Scientist: Which surface of the target does the binder cover?

Colleague: Mainly a helix and the nearby chain ends of an alphaproteobacterial dihydrofolate reductase. The 76-residue minibinder lays two helices across that patch. All structures and outcomes here come from computer models, not measurements.

Scientist: The target sequence is: MTRIALVAAVARNGVIGRDGALAWKISDDLKRFREITLGKPVIMGRKTFESIGRPLPERINIVVTRRPGPIDGVLVAPSIEEALRLGFEAAAHLAADEVCIIGGAEIYALAMPVASRIYLTEVEAEVEGDTVFPAIDPLQWSRRPLGRAGRSSRNEHSAAFFVLDRR

The starting binder is: SRRRERYERLEESLKEVIRQLKQVLRKNRARRRRQRRRHHHHEYLSRRSVKTIRKVIRLLERMLARVERKLRRMAQ

Predicted starting complex, target first:
Amino acid sequence: MTRIALVAAVARNGVIGRDGALAWKISDDLKRFREITLGKPVIMGRKTFESIGRPLPERINIVVTRRPGPIDGVLVAPSIEEALRLGFEAAAHLAADEVCIIGGAEIYALAMPVASRIYLTEVEAEVEGDTVFPAIDPLQWSRRPLGRAGRSSRNEHSAAFFVLDRR
Amino acid sequence: SRRRERYERLEESLKEVIRQLKQVLRKNRARRRRQRRRHHHHEYLSRRSVKTIRKVIRLLERMLARVERKLRRMAQ
């Protein structure tokens, strides 16, 4: 059974990025991101792909862009709807249980109405940034804690991990 | 076979996601009805979100039809 899931790290003030990149470095969140997404299709916008700089290894990468032409190592889709179609085909091929939406802000907003799960990292800081995560309605989404990461030499901020399921 | 199993998993997933998305639309309609009867505020889906959900349902239904045709051909 394959579901549509958002995977995001969000600061206390709703920020997810600055200048097209993450506003923090939290190594434990990166490890968790990899654990969640490994072996699954991942869907992202072009700005997020450019920020990562290369296809994420061991995942089928799908980039949403209206810019024509192929991109090496990724599947290209002109819309979220077509990206989801490619994602479901890829998930069946991989025997994956999720099609993962990994950002940025525009892609999260487009996918939120059709997602049934959010893997949410709450970064325990307020940071300056120009992109924010879409509002999450607590009446529509349940919420379970999944653990924490403390501040350390590798984690600029502490963070709490949650899974949210659509009611 | 592995190919048939792949299409069977895809069929099952598409059916369930379509069912879930249709349920999201049903719940949204129920919330709108309660709001008109002077109940407490509930957050509605925007018209854009409803449009997106409907587009995804139609696309997945077309995909499901193709998958079911492939499964029938594999069964000969």

For the first round, is the K27S variant a stronger binder than the starting design?

Colleague: No, it is predicted to be weaker. Lys27, in the binder's first helix, hydrogen-bonds to the backbone of the target's Arg167. Serine keeps no steady contact, probably because it is too short.

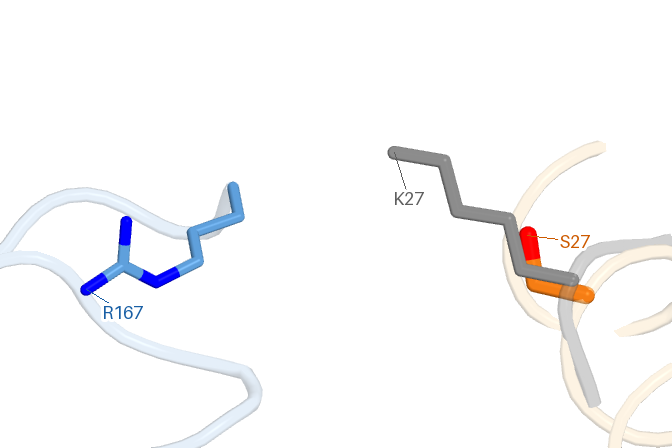
K27S near target Arg167, with the old side chain gray, the new one orange and target residues blue. In every panel, a dashed line is a polar contact in that particular model; only those that persist from model to model count as bonds in the text.

Scientist: How would you describe the impact of L10I?

Colleague: Strongly negative, by prediction. Leu10, in the first helix, rests against the target's Phe88 and Ala92. With isoleucine, the binder cannot be placed reliably. Both are hydrophobic, so the fit may depend on shape: isoleucine branches closer to the backbone.

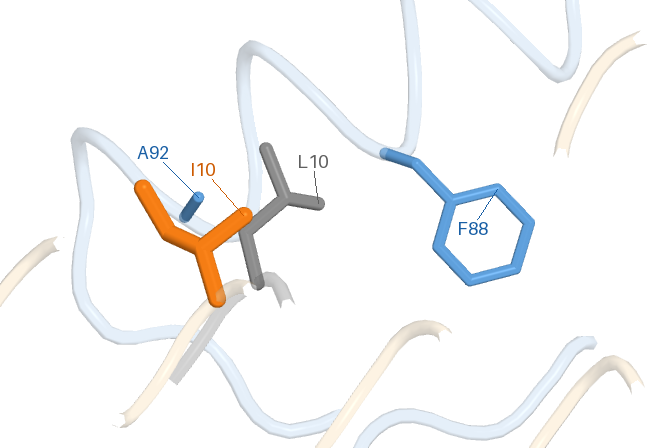
L10I with target Phe88 and Ala92.

Scientist: Where does Q20H land relative to the starting design?

Colleague: Far below it in the modelling. Gln20, in the first helix, only grazes the target's Ser116, yet histidine leaves the binding arrangement uncertain. So faint a contact doesn't explain the drop.

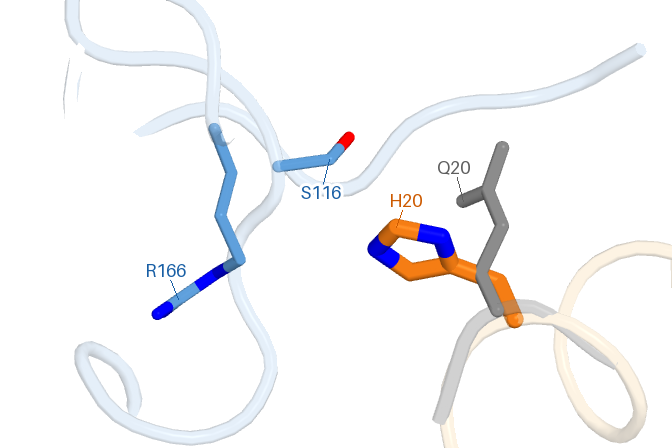
Q20H with target Ser116 and Arg166.

Scientist: Does R66Y make a stronger binder?

Colleague: No, a weaker one is expected. Arg66, in the second helix, sits near the target's Arg85, another positive charge. Tyrosine removes that pairing but makes no lasting contact. Relieving repulsion ought to help, so arginine may contribute in some other way.

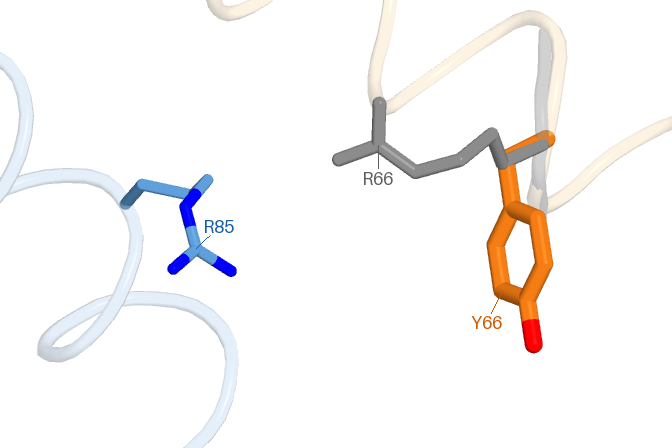
R66Y with target Arg85.

Scientist: What impact does Y44V have on binding?

Colleague: Positive, the predictions say, and this becomes the best design so far. Position 44 lies in the loop between the binder's helices, and neither tyrosine nor valine steadily touches the target. The contacts offer no explanation, though a change in the loop's preferred shape is conceivable.

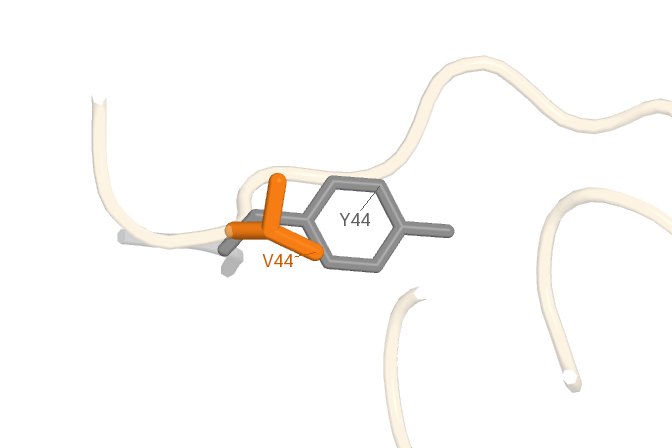
Y44V, with no target residue close enough to be drawn.

Scientist: Where does R66N land relative to the best design so far?

Colleague: Far below it, as computed. Like tyrosine, asparagine removes the positive charge beside the target's Arg85 and finds no steady partner. Arginine favors helices more than either replacement, so it may be supporting the binder's own fold.

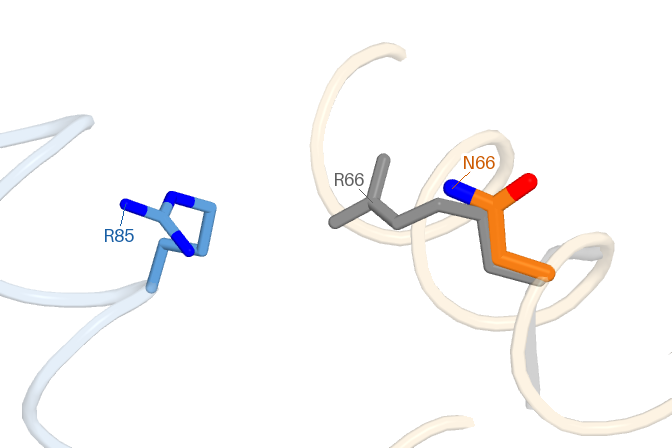
R66N with target Arg85.

Scientist: Is the L10K variant stronger?

Colleague: No, it is predicted to be much weaker. Lysine keeps leucine's contact with the target's Ala92 but loses Phe88. Nearby, the binder's Arg6 leaves the target's His93, and its Arg9 loses both a hydrogen bond to the Ala92 backbone and contact with Ala95. Taken with isoleucine, this suggests the site needs leucine's shape as well as its nonpolar character.

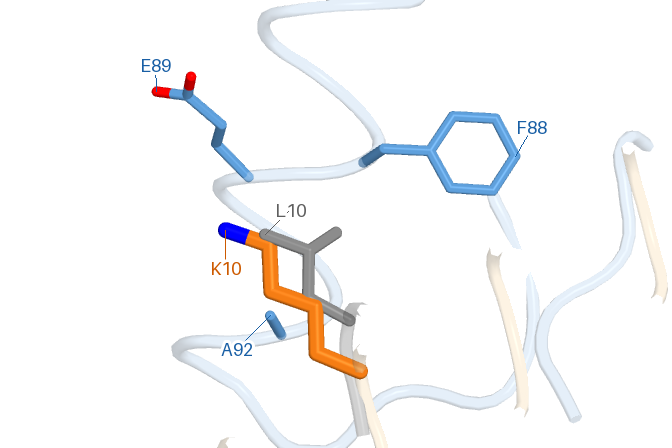
L10K with target Phe88, Glu89 and Ala92.

Scientist: How does L14I affect binding?

Colleague: Very negatively, in the model. Leu14, one helical turn beyond Leu10, also leans on the target's Phe88. Isoleucine has the same atoms but doesn't hold that contact, perhaps because their arrangement no longer suits the ring.

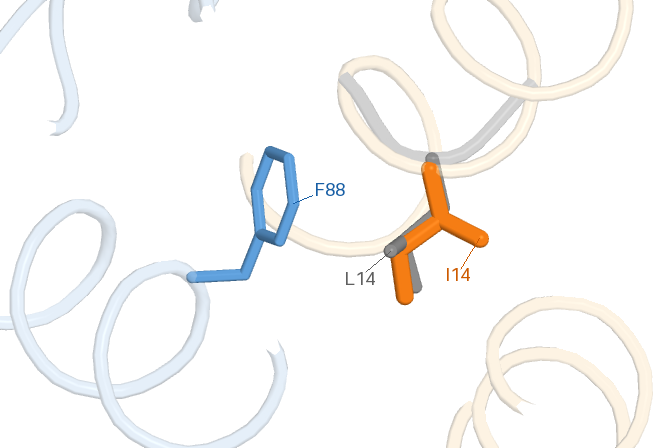
L14I with target Phe88.

Scientist: And where does L14W land?

Colleague: The prediction puts it far below the best design so far. Tryptophan only brushes the target's Phe88. The binder's Arg6 and Arg9 lose the same contacts as with L10K, and its Glu43 approaches the target's Asp137, both negatively charged. Extra bulk apparently cannot substitute for leucine's fit.

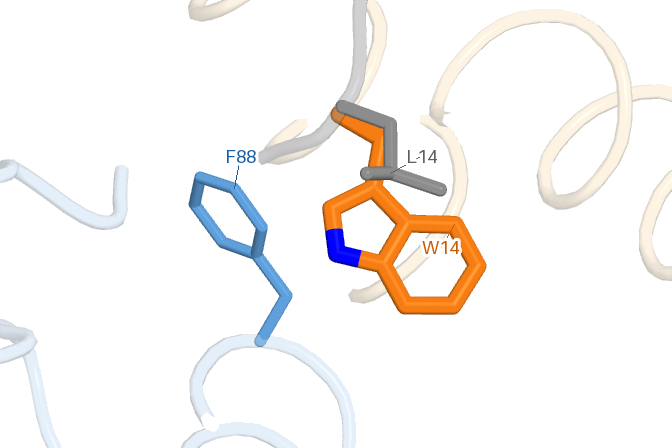
L14W with target Phe88.

Scientist: Does S49I strengthen binding?

Colleague: No, it is expected to weaken it greatly. Ser49, in the second helix, nestles against the target's Pro113, and isoleucine leaves no dependable model of the complex. A hydrophobic group can suit proline, but there may be room here only for something small.

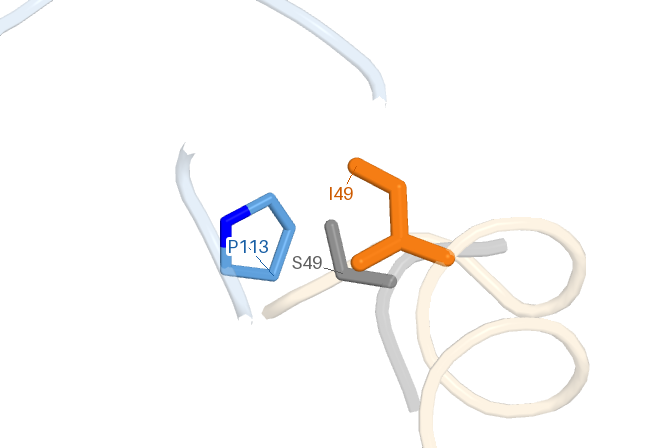
S49I with target Pro113.

Scientist: How would you describe the impact of Q20D?

Colleague: Negative, by prediction. Aspartate trades glutamine's light touch on the target's Ser116 for an equally faint one on Met1. The binder's Ser13 stops packing against the target's Thr2, and its Glu43 nears the like-charged Asp137. Both aspartate and histidine favor helices less than glutamine, which might contribute to their setbacks.

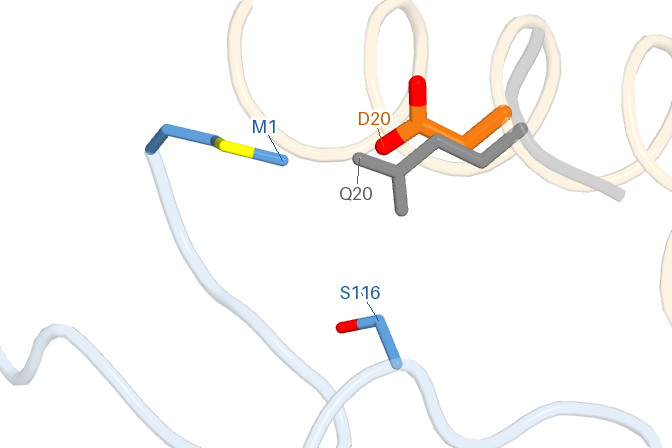
Q20D with target Met1 and Ser116.

Scientist: Where does L59V land?

Colleague: Above the best design so far in the predictions, so it joins Y44V. Valine keeps leucine's contacts from the second helix to the target's Glu81 and Arg85. The binder's Glu43 now touches the target's Asp137 despite their like charges, while its Arg9 lets go of Ala92 and Ala95. These shifts don't clearly explain the gain, though a compact side chain may sit more easily here.

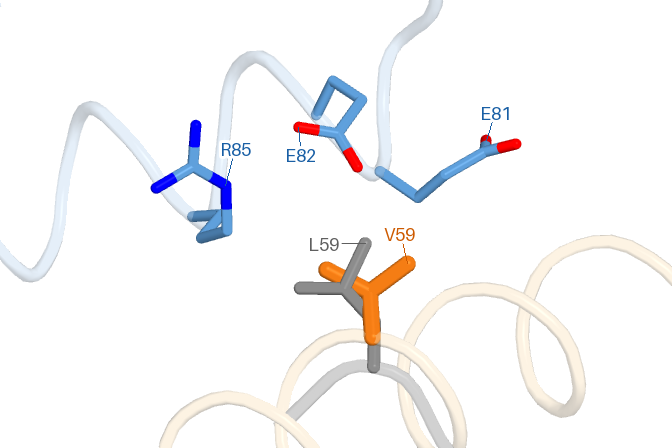
L59V with target Glu81, Glu82 and Arg85.

Scientist: Is the R31K variant a stronger binder?

Colleague: No, it is modelled as about equivalent, and arginine stays. Arg31, in the first helix, lies against the target's Gln140, which lysine only skims. Either this peripheral contact matters little, or another long, positive side chain serves about as well.

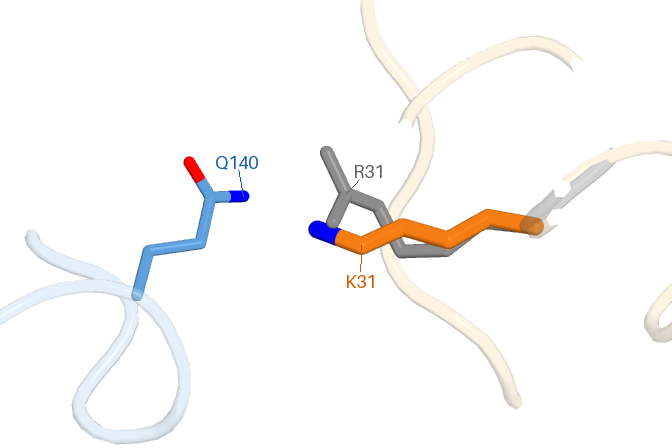
R31K with target Gln140.

Scientist: What is the impact of S13N?

Colleague: Negative, as computed. Ser13, in the first helix, touches the target's Thr2 and hydrogen-bonds to its backbone. Asparagine keeps that and adds a bond to the side chain, and the binder's Arg9 regains its bond to Ala92. However, the binder's Met63 comes off the target's Phe88. That lost packing may outweigh the added hydrogen bonds.

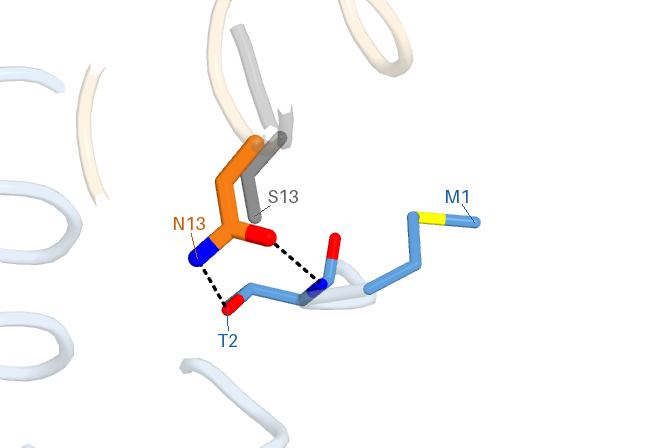
S13N with target Met1 and Thr2.

Scientist: Where does L14M land?

Colleague: Far below the best design so far, the modelling says. Methionine is hydrophobic and flexible, yet it fails to maintain leucine's contact with the target's Phe88. As with isoleucine and tryptophan, being nonpolar seems insufficient without the matching shape.

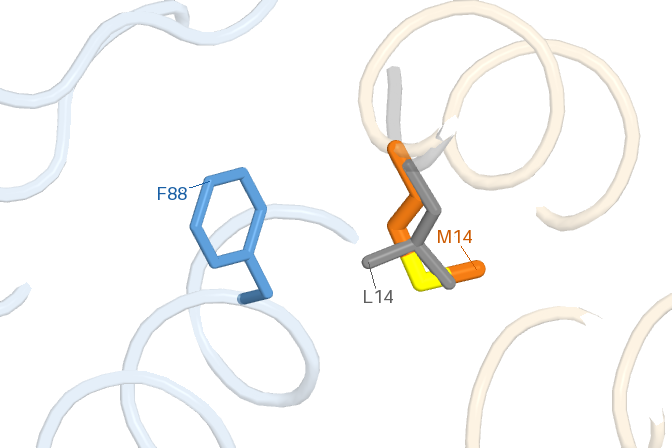
L14M with target Phe88.

Scientist: Is the R6Y variant stronger?

Colleague: Yes, it is predicted to be stronger, and the mutation is kept. Early in the first helix, Arg6 by now touches only the target's Ala92, whereas tyrosine covers His93 too. The binder's Arg9 recovers its hydrogen bond to the Ala92 backbone and its contact with Ala95, and its Ser13 reaches the target's Phe88. The flat ring plausibly settles this end of the helix better than flexible arginine.

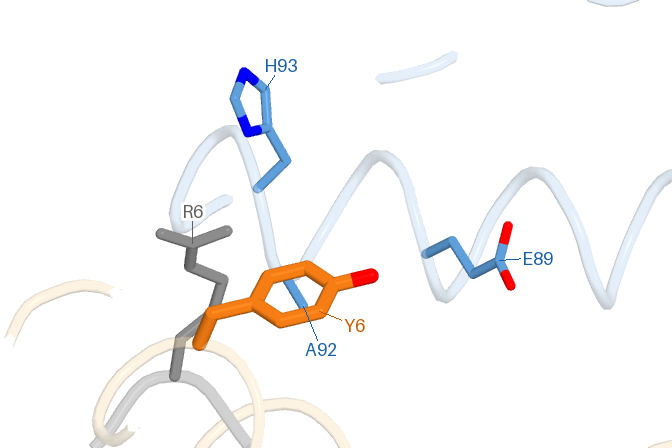
R6Y with target Glu89, Ala92 and His93.

Scientist: How would you describe the impact of V59H?

Colleague: Strongly negative, by prediction. Histidine still touches the target's Glu81 and adds a hydrogen bond to Glu82, but gives up valine's contact with Arg85. The binder's Lys55 gains a salt bridge to Glu81, its Val56 loses contact there, and its Glu43 moves away from the target's Asp137. Those electrostatic changes look helpful but apparently don't compensate. Compact nonpolar packing seems preferred, since valine fares better than both leucine and histidine.

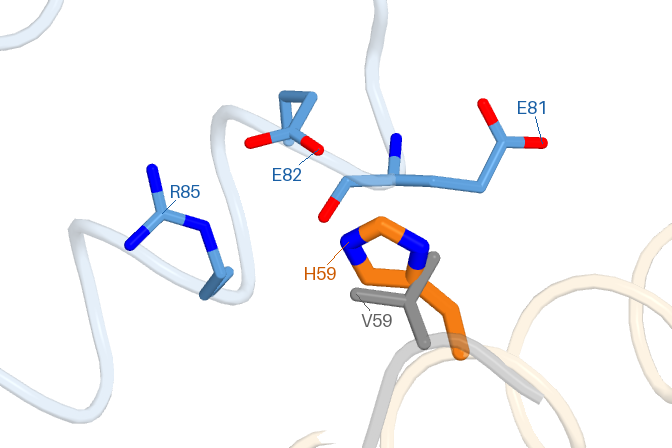
V59H with target Glu81, Glu82 and Arg85.

Scientist: Which design is best overall?

Colleague: The one carrying Y44V, L59V and R6Y. It is predicted to bind far better than the start, with a confidently modelled interface.

Its sequence is: SRRREYYERLEESLKEVIRQLKQVLRKNRARRRRQRRRHHHHEVLSRRSVKTIRKVIRVLERMLARVERKLRRMAQ

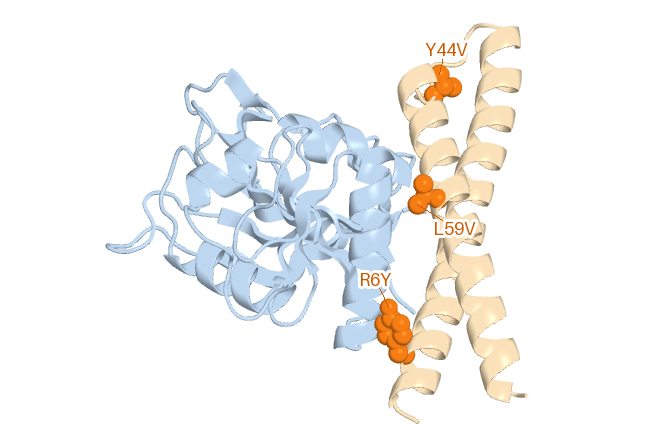
The final complex, with the target pale blue, the binder pale orange and side chains that differ from the start as orange spheres.

Scientist: So what does this target want from a binder?

Colleague: The predictions favor close nonpolar packing around the target's Phe88, supplied by the binder's Leu10, Leu14, Val17, Leu60 and Met63. Positions 10 and 14 prefer leucine to every alternative tried. The binder's Leu21, Ile53 and Val56 cover the target's Val114, though no round tests them.

Around that core, they favor tyrosine at binder position 6 against the target's Ala92 and His93, valine at 59 against Glu81 and Arg85, and small serines at 13 and 49 beside Thr2 and Pro113. Long, positive Lys27 reaches the backbone of the target's Arg167, while position 31 accepts arginine or lysine. Val44, Gln20 and Arg66 are also preferred in the binder, for reasons the contacts leave open.

They argue against swapping the core leucines even for similar residues, enlarging the small side chains, and trading packing for extra polar bonds. Nor do they support assuming that removing a like-charge pair will help.